Q: What is the target?

A: A cupin domain-containing protein from Bacillota, possibly just one domain of it. Its site is a largely hydrophobic sheet surface. The binder, a 64-residue minibinder, lays two helices on it and pairs a strand with the sheet's edge.

Q: Here is the target sequence: MTAFPQGTYNRWHSHKTGQILIATDGIGYTQTLGGAVQVMHPGDVVYCPPGVIHWHGAAPGSHFAHIAISPEDNHDVTWYFFPKLEYEKLGF

And the starting binder: FEEILRIIAGLIRELMRALREARRRGFSFEERGRITEEYVEKIKEKLRRNGYPNYSVEAIIKPN

In silico complex, binder last:
């Protein structure tokens, strides 16, 4: 079992094999590149298809916890660094 | 992924119930995170027993 430090999932990234997110606590945000921000509450399930660039993190002023489930090539995470303006549009 | 969710649905429901109760009793975010990690281990074992030994299951905790 691996836990990541705070902030590691706020950056844009993709998973080679895809990923299921199951929100468990708090309020979270998720967004695919080019899409609208979606709000996640405990019990919500979000599927991120293989190679789709996305981010997810805690909503402002809240904590967020979730379970991540991936097929066996889960070591292939690609991190992206986009211009600062994209994050400013989201109000973070 | 639909079959994965079907296999673990019961454990997820149990986890959601346990987390709601922990919140009601005033458990901290960290204590609730430990509950989730316990269920992550149960999920891994259930997936292993049902033919999915190589799936990665992680608890991700992001304080505000």
């Amino acid at each position: 079992m691996t836990a990541f430090p705070q902030g590691t999932y706020n950056r844009w990234h993709s998973h080679k094999t895809g990923q299921i997110l199951i929100a468990t606590d708090g309020i979270g945000y998720t967004q695919t590149l080019g899409g609208a921000v979606q709000v996640m509450h405990p019990g919500d399930v979000v599927y991120c298809p293989p190679g789709v660039i996305h981010w997810h993190g805690a909503a402002p002023g809240s904590h967020f916890a979730h379970i991540a489930i991936s097929p066996e090539d889960n070591h292939d995470v690609t991190w992206y660094f986009f211009p600062k303006l994209e994050y400013e549009k989201l109000g973070f | 992924f639909e079959e994965i969710l079907r296999i673990i649905a019961g454990l997820i429901r149990e986890l959601m119930r346990a987390l709601r109760e922990a919140r009601r009793r005033g458990f901290s975010f960290e204590e609730r995170g430990r509950i989730t990690e316990e269920y992550v281990e149960k999920i891994k074992e259930k997936l292993r027993r049902n033919g999915y030994p190589n799936y990665s299951v992680e608890a991700i905790i992001k304080p505000n």

What kind of evidence is there?

A: All structures and binding effects here come from computation, not measurement. Each variant is compared with the reference, the best design so far.

Q: Binder I12, in the first helix, touches target I22, and binder S56, in the strand, pairs backbones with target S70. How's binding affected by I12K with S56K?

A: It isn't, really, in the prediction. K12 adds target G43 and V45, hydrogen-bonding to the G43 backbone, while K56 keeps the pairing. Neither edit is retained.

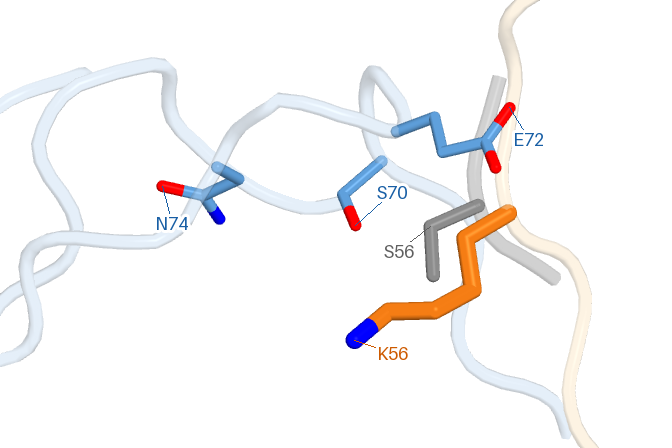
S56K near target S70, E72 and N74, with the old side chain gray, the new orange and target residues blue. Throughout, dashed lines are the polar contacts of just the one model drawn; the text goes by what most predictions agree on, which may be fewer bonds.

Q: Could you tell me whether S56K alone, at that pairing, tends to improve or spoil binding?

A: It's predicted to do neither. The bond to target S70 survives, presumably because it needs only backbone atoms.

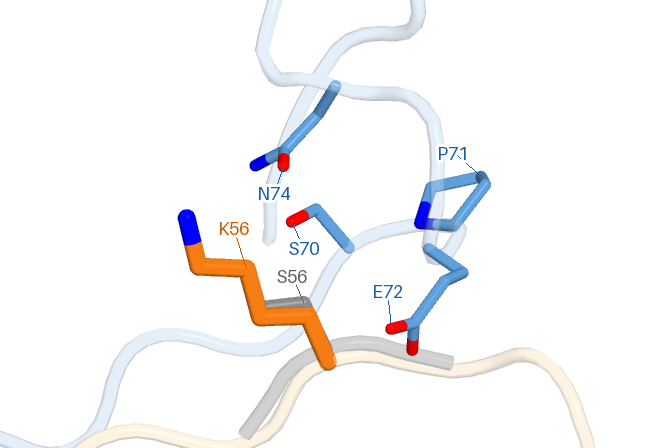
S56K near target S70, P71 and E72.

Q: Binder R32, in the second helix, salt-bridges target D25 and hydrogen-bonds to H63. Is the R32K variant a weaker or stronger partner?

A: Neither, as modelled. Lysine loses the hydrogen bond but keeps the bridge, so positive charge may suffice.

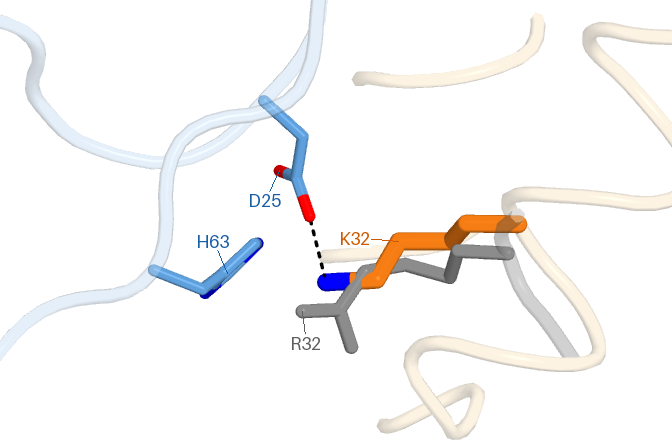
R32K beside target D25 and H63.

Q: Binder L5, in the first helix, touches target I20; terminal N64 meets target G61 and S62. How's binding affected by L5M with N64T?

A: Predicted binding hardly moves. M5 also reaches target I22 and V45, while T64 loses a hydrogen bond to G61's backbone, possibly offsetting that.

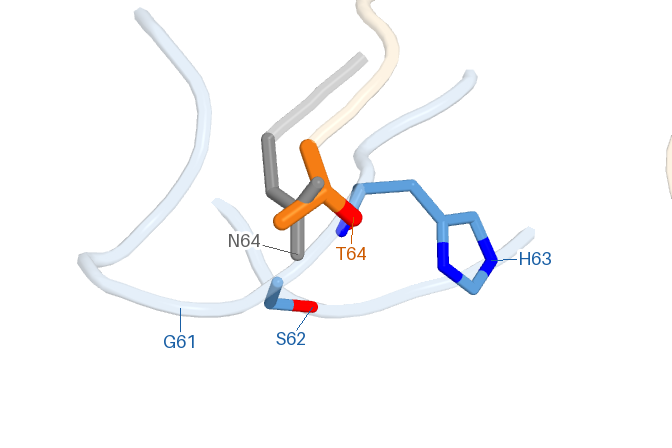
N64T beside target G61, S62 and H63.

Q: Binder Y55, in the strand, rests against target S70 and P71. Does Y55W, with L5Q over target I20, tend to improve or spoil binding?

A: Neither, the predictions suggest. The larger W55 adds target I69, and Q5 still touches I20 despite its polarity.

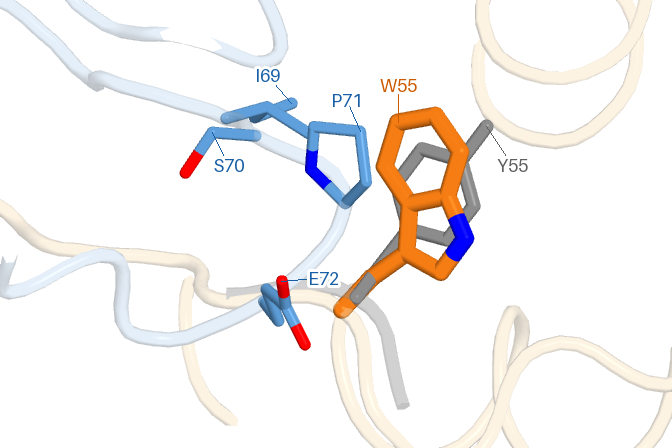
Y55W beside target I69, S70 and P71.

Q: Binder I60, in the strand, contacts target F4, Y9 and H66. Is I60V a weaker or stronger partner?

A: Apparently neither, as computed. Valine loses target Y9, but its backbone still pairs with H66, which may matter more.

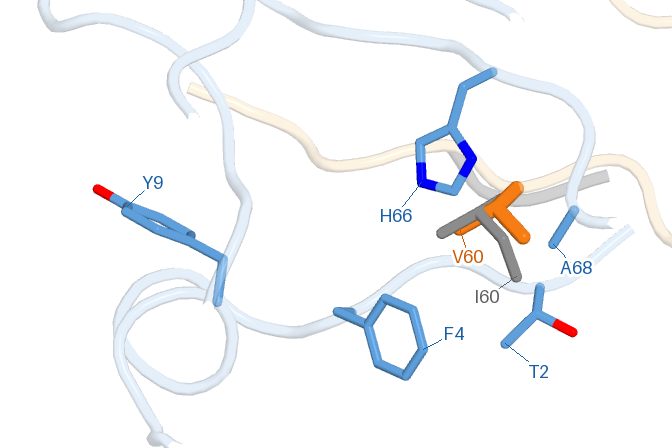
I60V among target F4, Y9 and H66.

Q: Binder I8, in the first helix, only grazes target I22 and I69. How's binding affected by I8V?

A: No real change is predicted. V8 brushes just I69, suggesting a peripheral position.

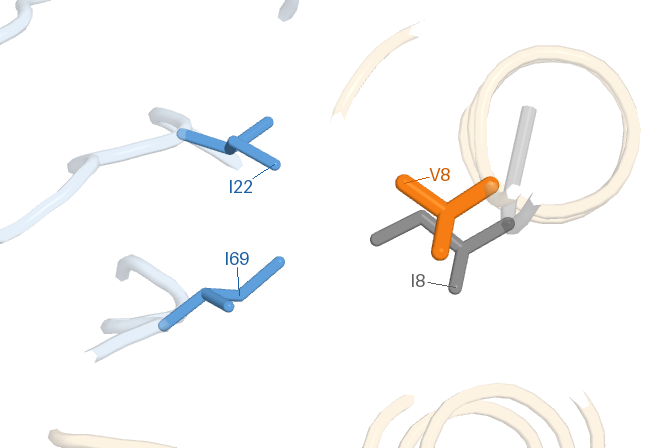
I8V near target I22 and I69.

Q: Binder F1 touches target I20, Y47 and P71, and R32 bridges to target D25. Does F1V with R32Y improve or spoil binding?

A: It's expected to do neither. V1 loses P71; Y32 gives up the bridge but hydrogen-bonds to target T24's backbone, perhaps compensating.

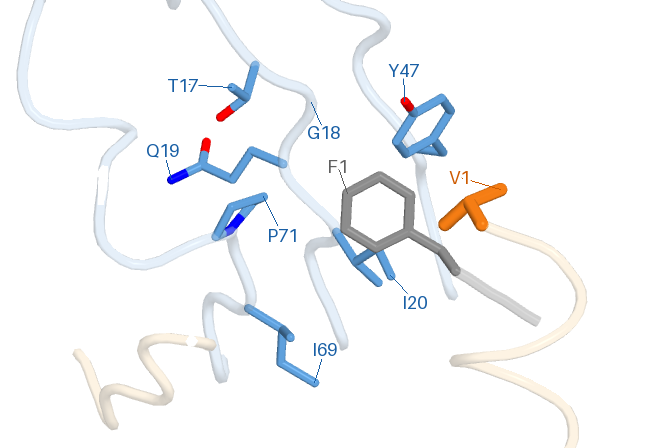
F1V near target I20, Y47 and P71.

Q: Back at binder S56, paired with target S70, is S56R a weaker or stronger partner?

A: Neither, by prediction. Arginine adds a hydrogen bond to target E72's backbone, possibly too exposed to count.

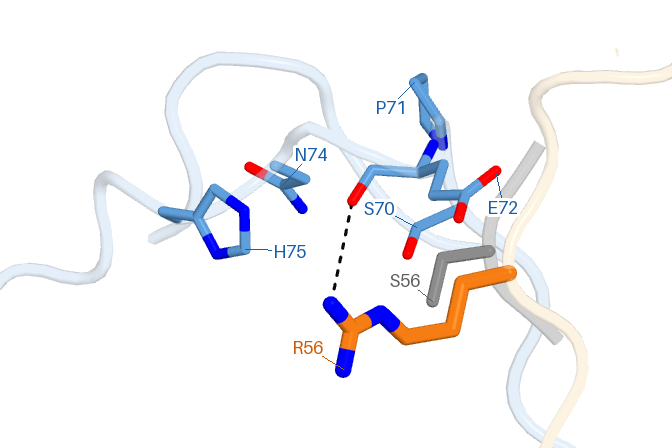
S56R near target S70, P71 and E72.

Q: Binder I12 leans on target I22. How's binding affected by I12V?

A: Hardly at all, as modelled. Valine still reaches I22, so the extra carbon seems dispensable.

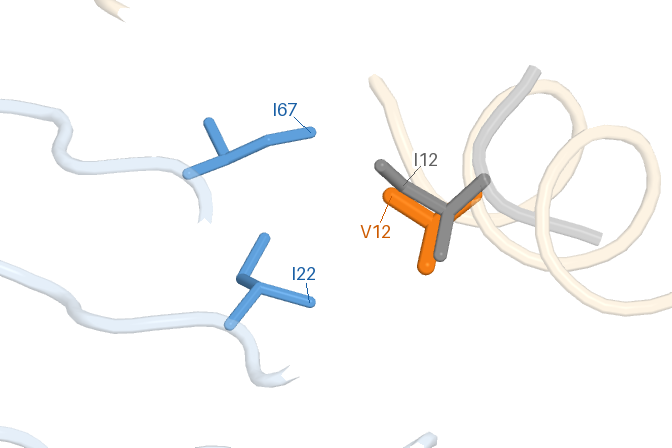
I12V near target I22 and I67.

Q: Binder V40, in the second helix, sits against target I67. Does V40I tend to improve or spoil binding?

A: Computed binding stays level. Isoleucine touches the same residue, its extra bulk finding no new partner.

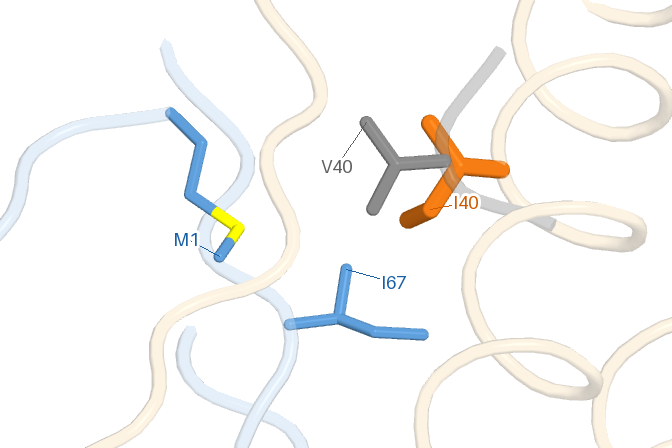
V40I near target M1 and I67.

Q: Binder E37, on that helix, touches target M1. Is E37Q a weaker or stronger partner?

A: Neither is predicted. Q37 makes no lasting target contact, suggesting the original contributes little.

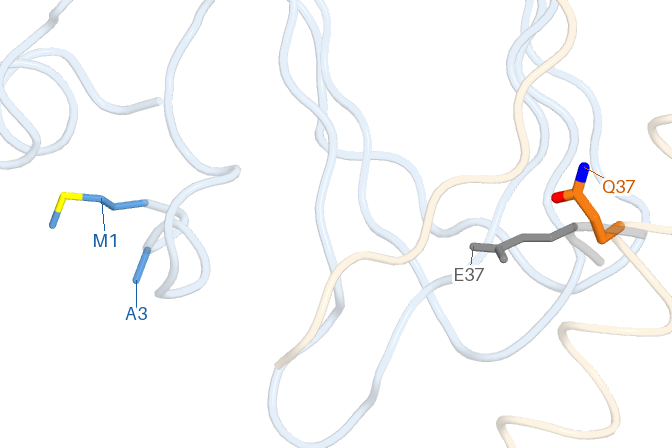
E37Q near target M1 and A3.

Q: Binder E58, in the strand, pairs with target A68. How's binding affected by E58D?

A: It isn't, really, in the model. The backbone bond persists, probably indifferent to side-chain length.

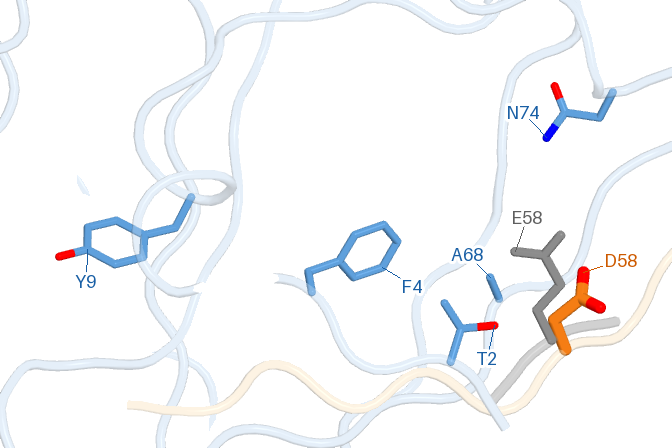
E58D near target T2, F4 and A68.

Q: Binder I12 and V40 touch target I22 and I67, respectively. Does I12K with V40A improve or spoil binding?

A: It's predicted to improve it, and this variant becomes the reference. K12 again contacts target I22, G43 and V45, hydrogen-bonding to G43's backbone. A40 scarcely reaches I67, and binder T36 gains target T24. Since I12K brings no gain alongside S56K, the smaller alanine may let the helices settle better. V40A is never tried alone, though, so credit belongs to the pair.

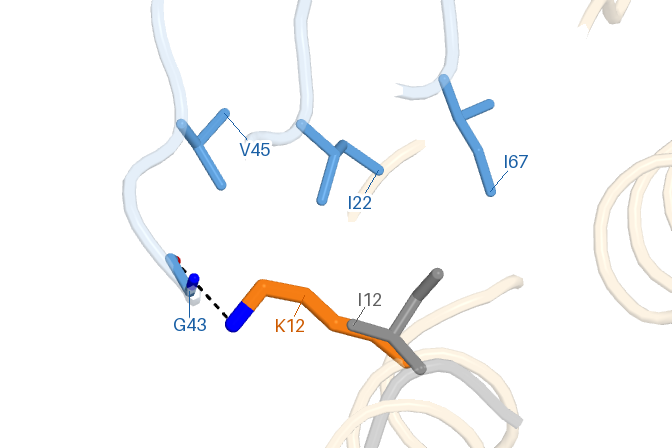
I12K among target I22, G43 and V45.

Q: In this reference, binder S56 still pairs with target S70. Is S56K now a weaker or stronger partner?

A: Apparently neither, as predicted. K56 adds packing and a backbone hydrogen bond with target E72, without evident benefit, so serine stays.

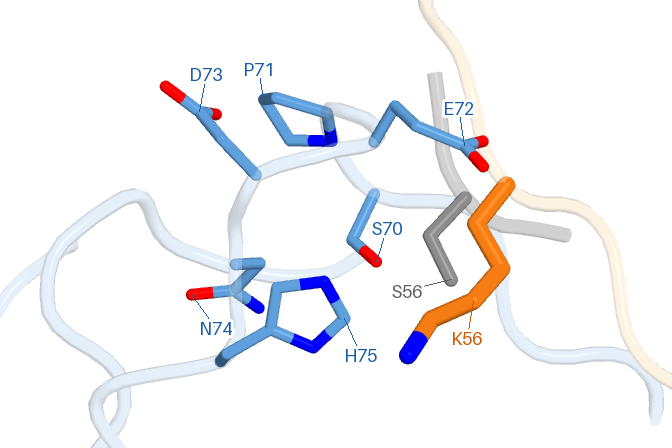
S56K near target S70, E72 and D73.

Q: Binder K62, in the strand, now hydrogen-bonds to target N10 and pairs with F64. How's binding affected by K62I?

A: Very little, as computed. Isoleucine keeps the pairing and swaps the N10 bond for contact with F64, perhaps an even trade.

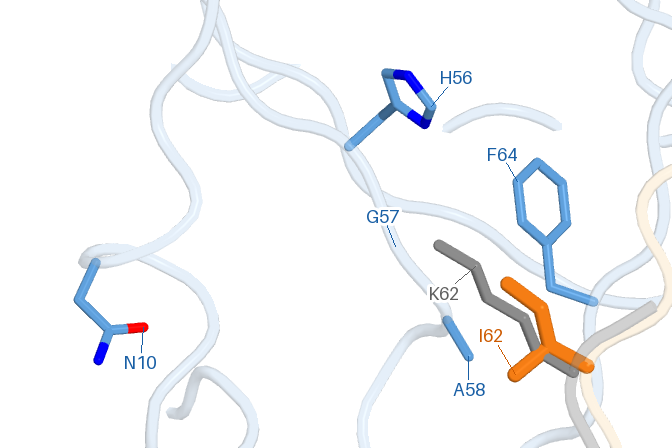
K62I near target N10 and F64.

Q: Binder F1, at the chain's start, now lies against target I20 and Y47. Does F1S tend to improve or spoil binding?

A: It improves predicted binding, and S1 joins the reference. Serine touches the same residues, so the contacts don't explain the gain.

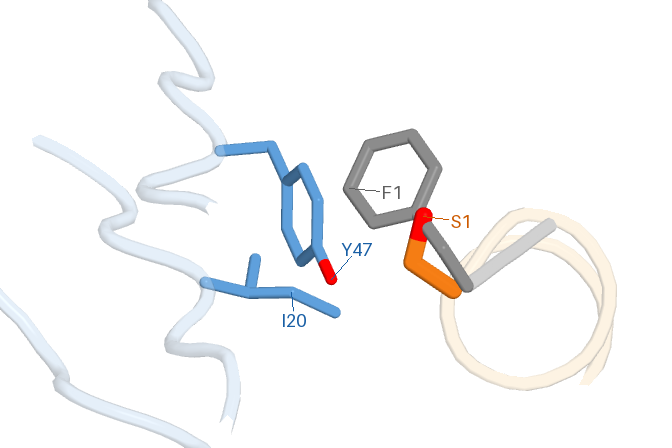
F1S beside target I20 and Y47.

Q: Binder K62 now meets target F4 and F64, and N64 meets target G61, S62 and H63. Is the variant with K62E and N64K a weaker or stronger partner?

A: Neither, as modelled, so the reference stands. E62 loses F4 but hydrogen-bonds to target A58's backbone; K64 loses H63 and a hydrogen bond to G61. These changes may balance.

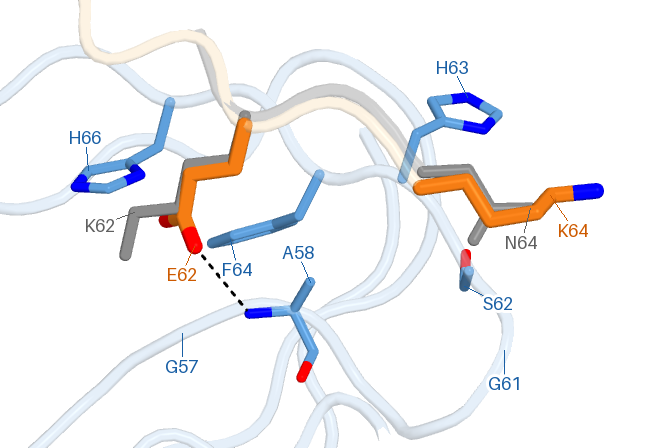
K62E and N64K near target A58, G61, S62 and F64.

Q: Which design comes out best overall?

A: The one carrying F1S, I12K and V40A, predicted to be far better than the start, with a confidently modelled interface.

Its sequence is: SEEILRIIAGLKRELMRALREARRRGFSFEERGRITEEYAEKIKEKLRRNGYPNYSVEAIIKPN

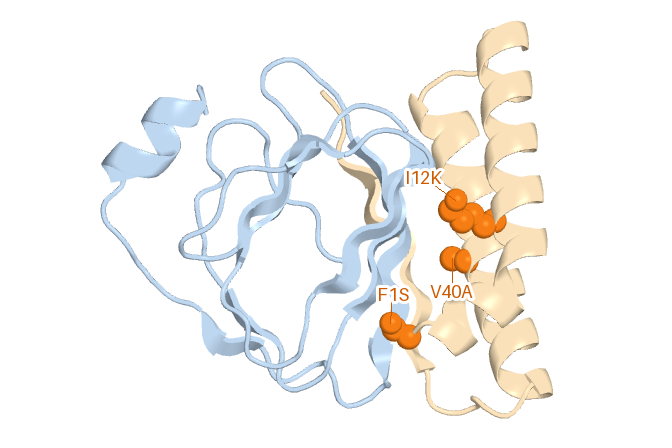
The final complex, with the target pale blue, the binder pale orange and side chains differing from the start as orange spheres.

Q: What does this target want from a binder?

A: The predictions favor a strand whose positions 56, 58, 60 and 62 pair backbones with target S70, A68, H66 and F64. The side chains tried there are largely interchangeable. Hydrophobic binder residues cover the sheet: I4 and L5 on target I20, M16 and L19 on target T24, F29 on target H63 and A65, and Y55 and V57 on target I69. Binder R23 and R32 offer positive charge to target D25, as K44 does to target E72, although the bridge from position 32 appears replaceable.

They also favor serine at binder position 1, and lysine at 12 together with alanine at 40. That lysine can lay its carbon chain across target I22 and V45 while its tip reaches G43's backbone. No variant is predicted to be plainly worse, so nothing is shown to be forbidden. What to avoid is adding bulk merely to collect contacts: larger side chains at binder positions 40, 55 and 56 bring no predicted gain in these variants.